Target, a CENP-V/GFA domain-containing protein from leotiomyceta: MSEGGCFCGKVRYSISGEPVTTALCHCLDCRKISGSTYSTNMLVKEDDFKVLSGNAKTISKTADSNKTITSHFCGDCGSTMWRDGPTFPGLKILKVGTLDDVDALAKAKPTVELFAPTRVEWVNEIPGAAQKQTMS

Starting binder, a 120-residue nanobody: QVQLVETGGGLVQAGGSLRLSCAASGNISSIIGMGWFRQAPGKQRELVAAITRSGKTYYADSVKGRFTISRDNTKGSVYLQMNSLKPEDTAVYYCAALAVTPRVGVERYWGRGTQVTVSS

Predicted starting complex, target first:
């Protein structure tokens, strides 16, 4: 069991079991959400994910094809902790950097890179990771 | 690998009902969620409804209150009950499954689609 939460500590979550996969996402939305070159994500089954305390705020983006994805963030400190949506039923997309384990990122070498053609030029691809054009 | 087969499409008058079924085969234990998408001529494929293994459901606003998704996890089947059908519901309806796979962790599989035509 692993725990994580937002920067200020008001929203806390736990994960049980093994993650489904770890992925980088190079899409433009992830850049805006993370304020970074890409997001580092741990995909977990929703049955393995639990909010321990606090209430995350949400913001959703719905594409023309009803592809709604919802970001869950702390309303006090702004940390985005997980995303979900009906195009990925049964999954929670966790931001690995919000896990408490100081080695979480080192242990979470991505096996897939999403939106690979959008990767910033000065970022190398991860050897051995699947390179995807889009989300899947 | 997962294979999906849709049935239950056809021609129906406005206000009528249809029930779509999707049977999954292969590694059905790997499926963590299923859903229905539709694509009308000249339009993008859009999500209609989705359901998780735990039974949580999602619906597009355009179908909420009229369509009901349900599933049988033991059979790997998902169903879409479509009531109060309108001509704008005319489309090819595709079953989709989200599965855990060794190659990429998560993979989406599609059926071949079934035509639903709603006449006025």
């Amino acid at each position: 069991m692993s725990e994580g939460g937002c920067f200020c500590g008001k929203v806390r979550y736990s994960i049980s079991g093994e993650p489904v996969t770890t992925a980088l996402c190079h899409c433009l939305d992830c850049r805006k959400i993370s304020g970074s070159t890409y997001s580092t994500n741990m995909l977990v089954k929703e049955d393995d994910f639990k909010v321990l305390s606090g209430n995350a705020k949400t913001i959703s983006k719905t594409a023309d094809s009803n592809k709604t994805i919802t970001s869950h963030f702390c309303g006090d400190c702004g940390s985005t902790m997980w995303r979900d949506g009906p195009t990925f039923p049964g999954l929670k997309i966790l931001k690995v950097g919000t896990l408490d384990d100081v080695d979480a990122l080192a242990k979470a070498k991505p096996t897939v890179e999403l939106f690979a053609p959008t990767r910033v030029e000065w970022v190398n691809e991860i050897p051995g990771a699947a390179q995807k054009q889009t989300m899947s | 690998q997962v294979q999906l087969v849709e049935t239950g499409g056809g021609l129906v008058q406005a206000g009528g009902s249809l029930r779509l079924s999707c049977a999954a085969s292969g590694n059905i234990s790997s499926i963590i969620g299923m859903g229905w998408f539709r694509q009308a001529p000249g339009k993008q494929r859009e999500l209609v409804a989705a359901i998780t293994r735990s039974g949580k459901t999602y619906y597009a606003d355009s179908v909420k209150g009229r369509f009901t998704i349900s599933r049988d996890n033991t059979k790997g089947s998902v169903y879409l009950q479509m009531n109060s059908l309108k001509p704008e519901d005319t489309a090819v309806y595709y079953c989709a499954a989200l599965a855990v796979t060794p190659r990429v962790g998560v993979e989406r599989y599609w059926g071949r689609g079934t035509q639903v035509t709603v006449s006025s």

Residues are numbered sequentially along each chain, without an antibody numbering scheme. The site centres on the target's P86–G90 loop and neighbouring strand residues V20 and L91, which the binder's CDRs cover. To one side, CDR2 hydrogen-bonds to target E46. Framework residues also engage target S65 and N66.

Every complex here is a model, and every binding outcome is predicted rather than measured. Each candidate carries one or more swaps and is compared with the reference, the best design up to that point.

## Candidate 1: V106Y

Binder V106, in CDR3, packs against target V20 and L91. The predicted verdict on V106Y is a large loss. The model finds no reliable pose, so there are no new contacts to explain it. The larger ring may be hard to accommodate with the surrounding residues as they stand.

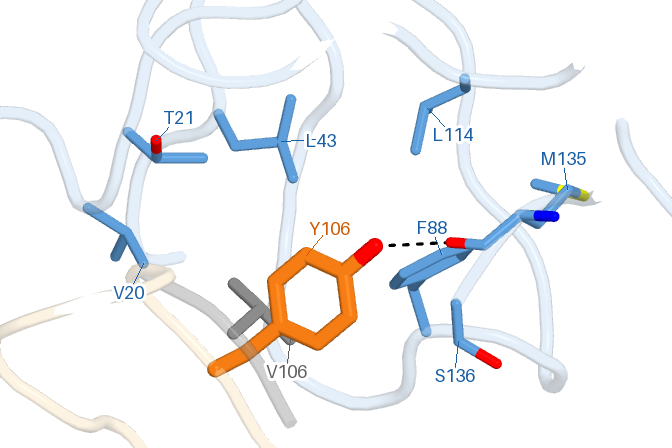
V106Y near target V20, T21, L43 and F88, with the old side chain gray, the new one orange and target residues blue. Only one of the repeated predictions is pictured each time, with dashes for its possible hydrogen bonds; the text follows the consensus of the predictions, so the two can differ.

## Candidate 2: I32T/M34V/V104T

In CDR1, I32 rests on target L91 and M34 grazes target P89, while V104 in CDR3 grazes target T21. With I32T/M34V/V104T in place, the binder is predicted to roughly match the reference, which stays.

T32 hydrogen-bonds to the backbone of target P89 and packs on target G90. V34 still grazes P89, and T104 has no steady partner. Some packing on target N66 and P89 disappears elsewhere, so gains and losses may cancel.

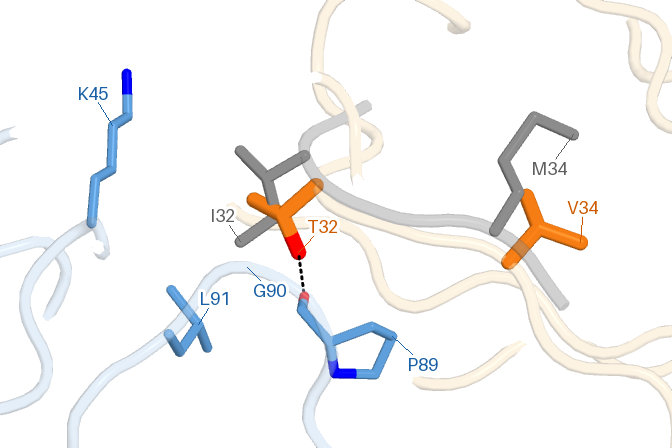
I32T/M34V beside target K45, P89, G90 and L91.

## Candidate 3: T52S

T52, in CDR2, hydrogen-bonds to target E46 and packs against it and target P89 and G90. T52S is predicted to enhance affinity, and it becomes the reference.

Serine keeps the hydrogen bond and the packing on P89. Removing threonine's methyl group probably lets the hydroxyl sit more comfortably in a tight space.

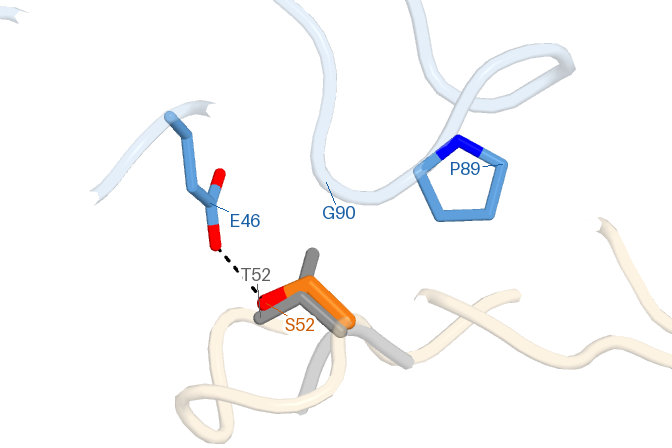
T52S with target E46, P89 and G90.

## Candidate 4: S52F

S52 bonds to target E46 and leans on target P89. The computed verdict on S52F is a large loss. No dependable pose emerges. Phenylalanine cannot supply the hydrogen bond, and its ring likely crowds the target loop.

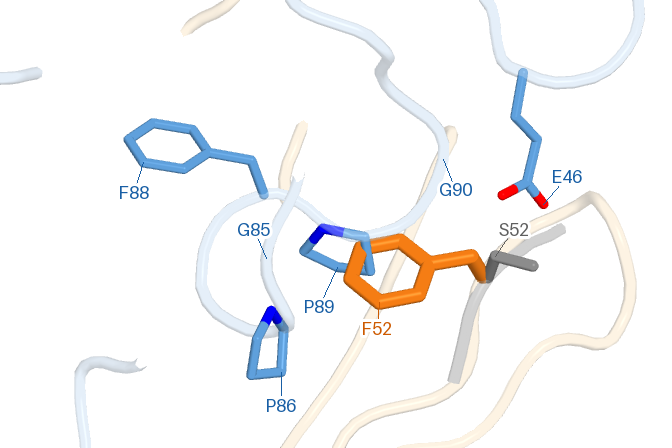
S52F laid onto the earlier design's pose, near target E46, F88, P89 and G90.

## Candidate 5: G105R

G105, in CDR3, only brushes target V20 and T21. With G105R, the binder is predicted to fall far below the reference.

Arginine makes the same faint contacts. Elsewhere, the binder gains hydrogen bonds to target S65 and a salt bridge from K56 to target D84, so the contacts do not explain the loss. CDR3 may need glycine's small size or backbone freedom here.

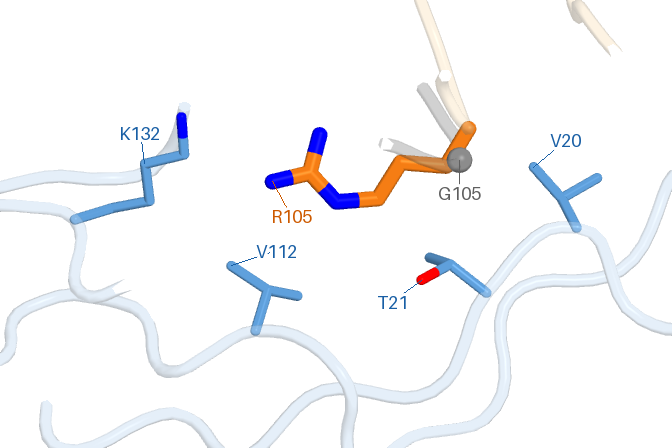
G105R near target V20, T21, V112 and K132.

## Candidate 6: L98I

L98, in CDR3, packs against target F88 and L91. L98I is predicted to be about neutral for affinity and is not kept. Isoleucine holds on to F88 and trades L91 for target P89. This greasy patch seems to accept either shape.

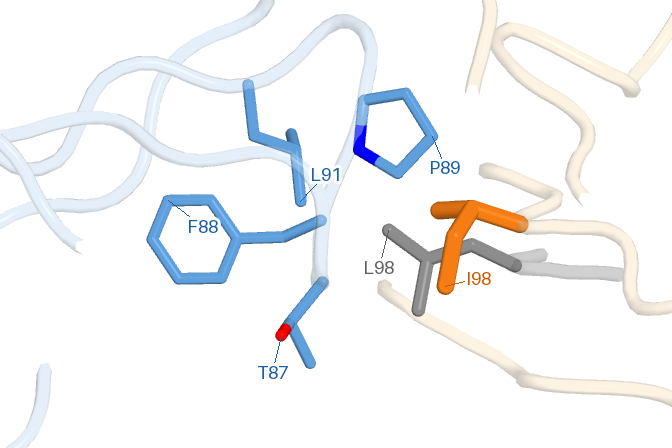
L98I against target F88, P89 and L91.

## Candidate 7: S52K

This swap replaces the serine that contacts target E46 and P89. The predicted verdict on S52K is a large loss, with no credible pose. Lysine might in principle pair with the glutamate, but it is probably too long for the space.

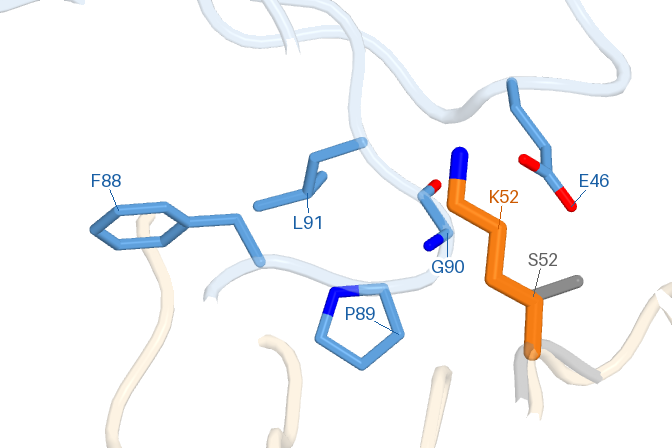
S52K laid onto the earlier design's pose, near target E46, P89, G90 and L91.

## Candidate 8: G33T

G33, in CDR1, lightly touches target P89. With G33T, the binder is expected to bind far more weakly than the reference. The model cannot place it reliably. A light contact need not mean spare room, and a side chain here may push against P89 or distort CDR1.

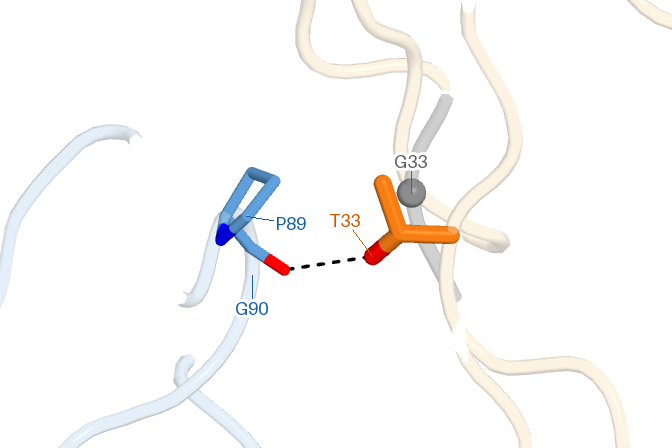
G33T next to target P89 and G90.

## Candidate 9: I32V/V104P/V106Y

I32 packs on target L91, V104 skims target T21, V112 and K132, and V106 packs on target V20 and L91. I32V/V104P/V106Y is predicted to enhance affinity, and all three swaps enter the reference.

V32 keeps the L91 contact. The backbone of P104 hydrogen-bonds to target T21 and T111, and Y106 packs on target T21, L43 and F88. Elsewhere, R45 gains a backbone bond to target S65, Y58 reaches target G85 and R108 reaches target S136, while S52 leaves target P89.

V106Y alone fares badly in candidate 1, so context matters. Proline may shape CDR3 to suit the ring, but V32 and S52 also differ from that candidate, and no single swap can take the credit.

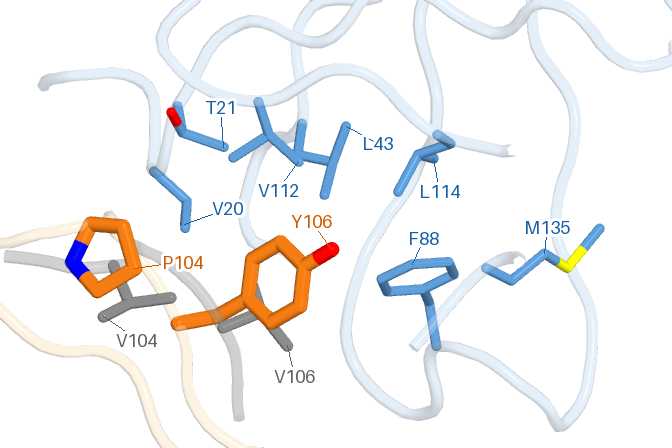
V104P/V106Y with target V20, T21, L43, F88 and V112.

## Candidate 10: G33I/S52T/Y106E

G33 grazes target P89, S52 bonds to target E46, and Y106 lies on target T21, L43 and F88. The computed verdict on G33I/S52T/Y106E is a large loss.

No trustworthy pose remains, and the swaps cannot be separated. Threonine at 52 allows a pose in the starting design, so the likelier culprits are bulk at 33 and a charge against the largely nonpolar patch under 106.

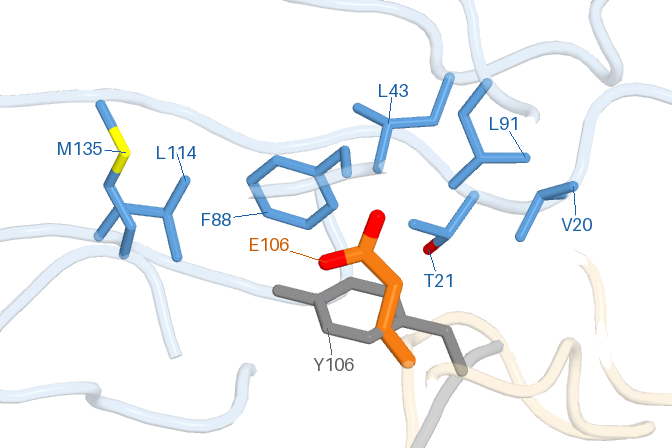
Y106E laid onto the earlier design's pose, near target T21, L43, F88 and L91.

## Candidate 11: G33S/P104K/Y106S

G33 sits by target P89, P104 bonds to target T21 and T111, and Y106 covers target T21, L43 and F88. With G33S/P104K/Y106S, the binder is predicted to trail the reference by a wide margin.

Again the pose is unresolved. Filling position 33, loosening CDR3 and removing the aromatic ring could each contribute.

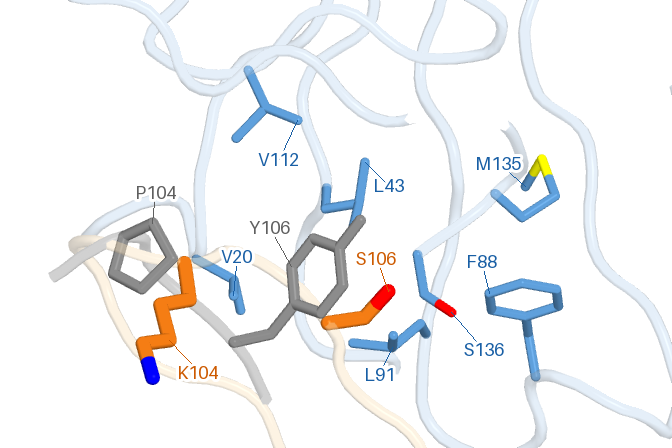
P104K/Y106S near target V20, L43, F88 and V112.

## Candidate 12: S52P

S52 now contacts the target through its hydrogen bond to E46. S52P is predicted to reduce affinity sharply.

Proline packs on target E46 and P89 but cannot make that bond. Binder P104 also loses target T111, and R108 loses target S136. Together with the other swaps at 52, this suggests the position needs a hydroxyl as well as small size.

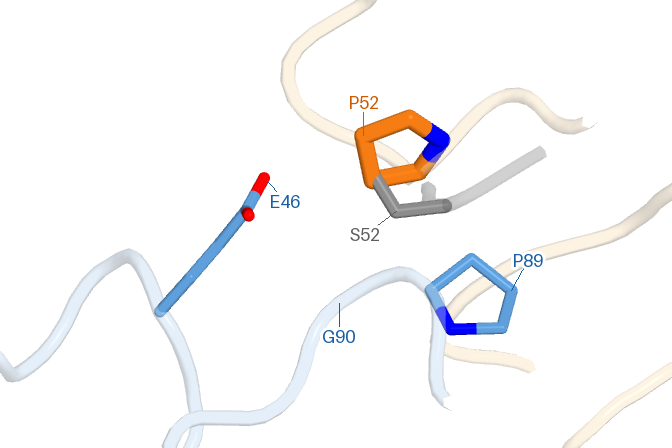
S52P with target E46, P89 and G90.

## Candidate 13: L98N

L98 sits against target F88 and L91. The predicted verdict on L98N is a large loss, and the model settles on no clear pose. Asparagine is similar in size but polar. Since isoleucine is tolerated, hydrophobic character seems to matter more than exact shape.

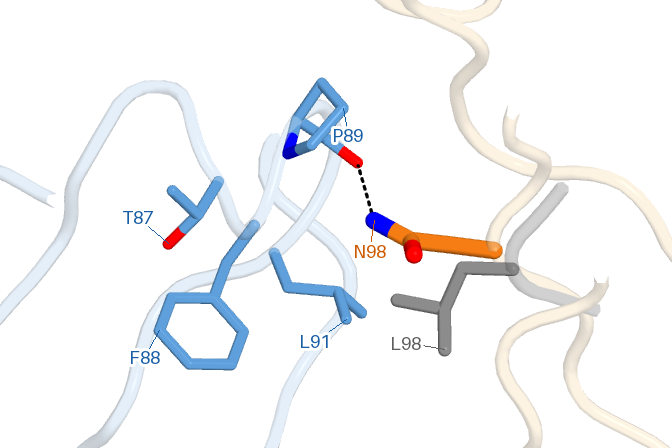
L98N near target F88, P89 and L91.

## Candidate 14: R103F

R103, in CDR3, has no steady contact with the target. With R103F, the binder is predicted to outbind the reference, and it takes over that role.

F103 packs on target T111. Binder V32 adds packing on target K45, while R108 lets go of target S136. The ring probably turns an idle position into useful contact at the edge of the site.

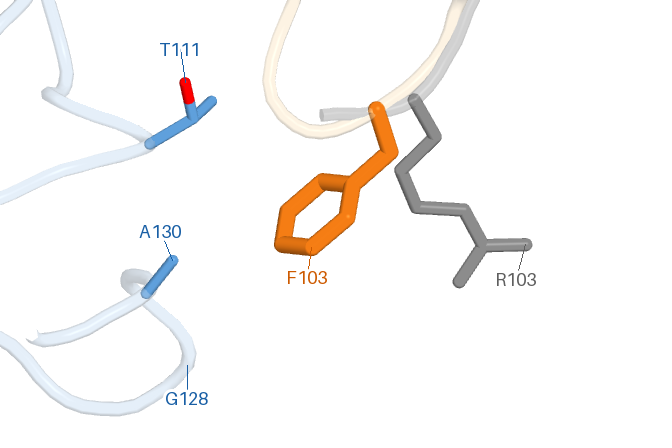
R103F near target T111, G128 and A130.

## Candidate 15: P104F

The backbone of P104 hydrogen-bonds to target T21 and T111. P104F is predicted to reduce affinity.

Phenylalanine merely grazes T21, and both bonds vanish. Binder F103 loses its packing on T111 and R108 its packing on target T87, although V100 gains target K45. Proline likely holds this stretch in a shape that serves its neighbours too.

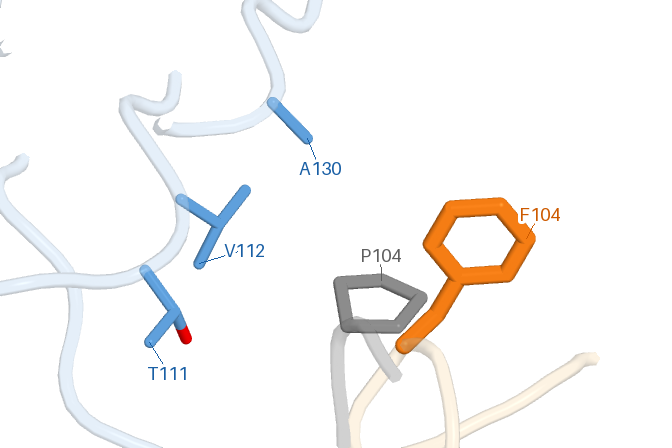
P104F near target T111, V112 and A130.

## Candidate 16: G105F

G105 makes only glancing contact with target V20 and T21. The computed verdict on G105F is a large loss.

The ring packs on target T21 and V112, but binder F103 and P104 both lose target T111, and V32 loses target K45. As with arginine, adding a side chain may disturb a turn that relies on glycine.

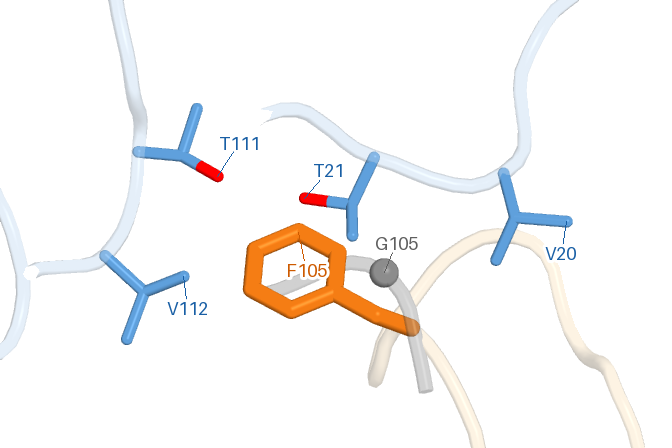
G105F with target V20, T21, T111 and V112.

## The resulting design

The best design is candidate 14: QVQLVETGGGLVQAGGSLRLSCAASGNISSIVGMGWFRQAPGKQRELVAAISRSGKTYYADSVKGRFTISRDNTKGSVYLQMNSLKPEDTAVYYCAALAVTPFPGYERYWGRGTQVTVSS

It carries I32V/T52S/R103F/V104P/V106Y. Its modelled interface is confident, and it is predicted to bind far better than the start. In this model, Y106 also packs on target S136 and hydrogen-bonds to the backbone of target M135.

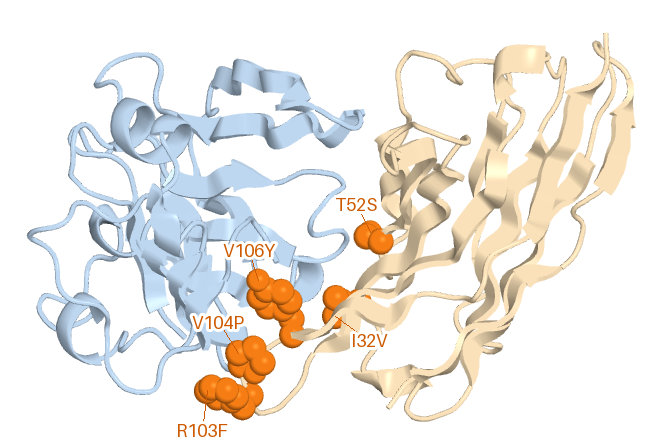
The whole final complex, with the target pale blue, the binder pale orange and side chains that differ from the start as orange spheres.

## What this target wants

The predictions favor a small hydroxyl at binder position 52, preferably serine, to bond with target E46. They favor a hydrophobic side chain at 98, leucine or isoleucine, against target F88. Further along CDR3, they favor phenylalanine at 103 on target T111, proline at 104 with its backbone bonded to target T21 and T111, and tyrosine at 106 over target L43 and F88. That tyrosine is favored only alongside the accompanying swaps.

Binder R45, E46, L47 and A60 hold target S65 and N66, while A50 and Y58 cover target P86, S54 bonds to target E46, V100 packs on target V20 and R108 bonds to target T87. None of these is varied, so their preferences are untested. Position 32 appears fairly tolerant.

The predictions argue against replacing glycine at 33 or 105, against a long, bulky or proline residue at 52, and against a polar side chain at 98. They also discourage new packing that comes at the cost of the CDR3 contacts with target T111.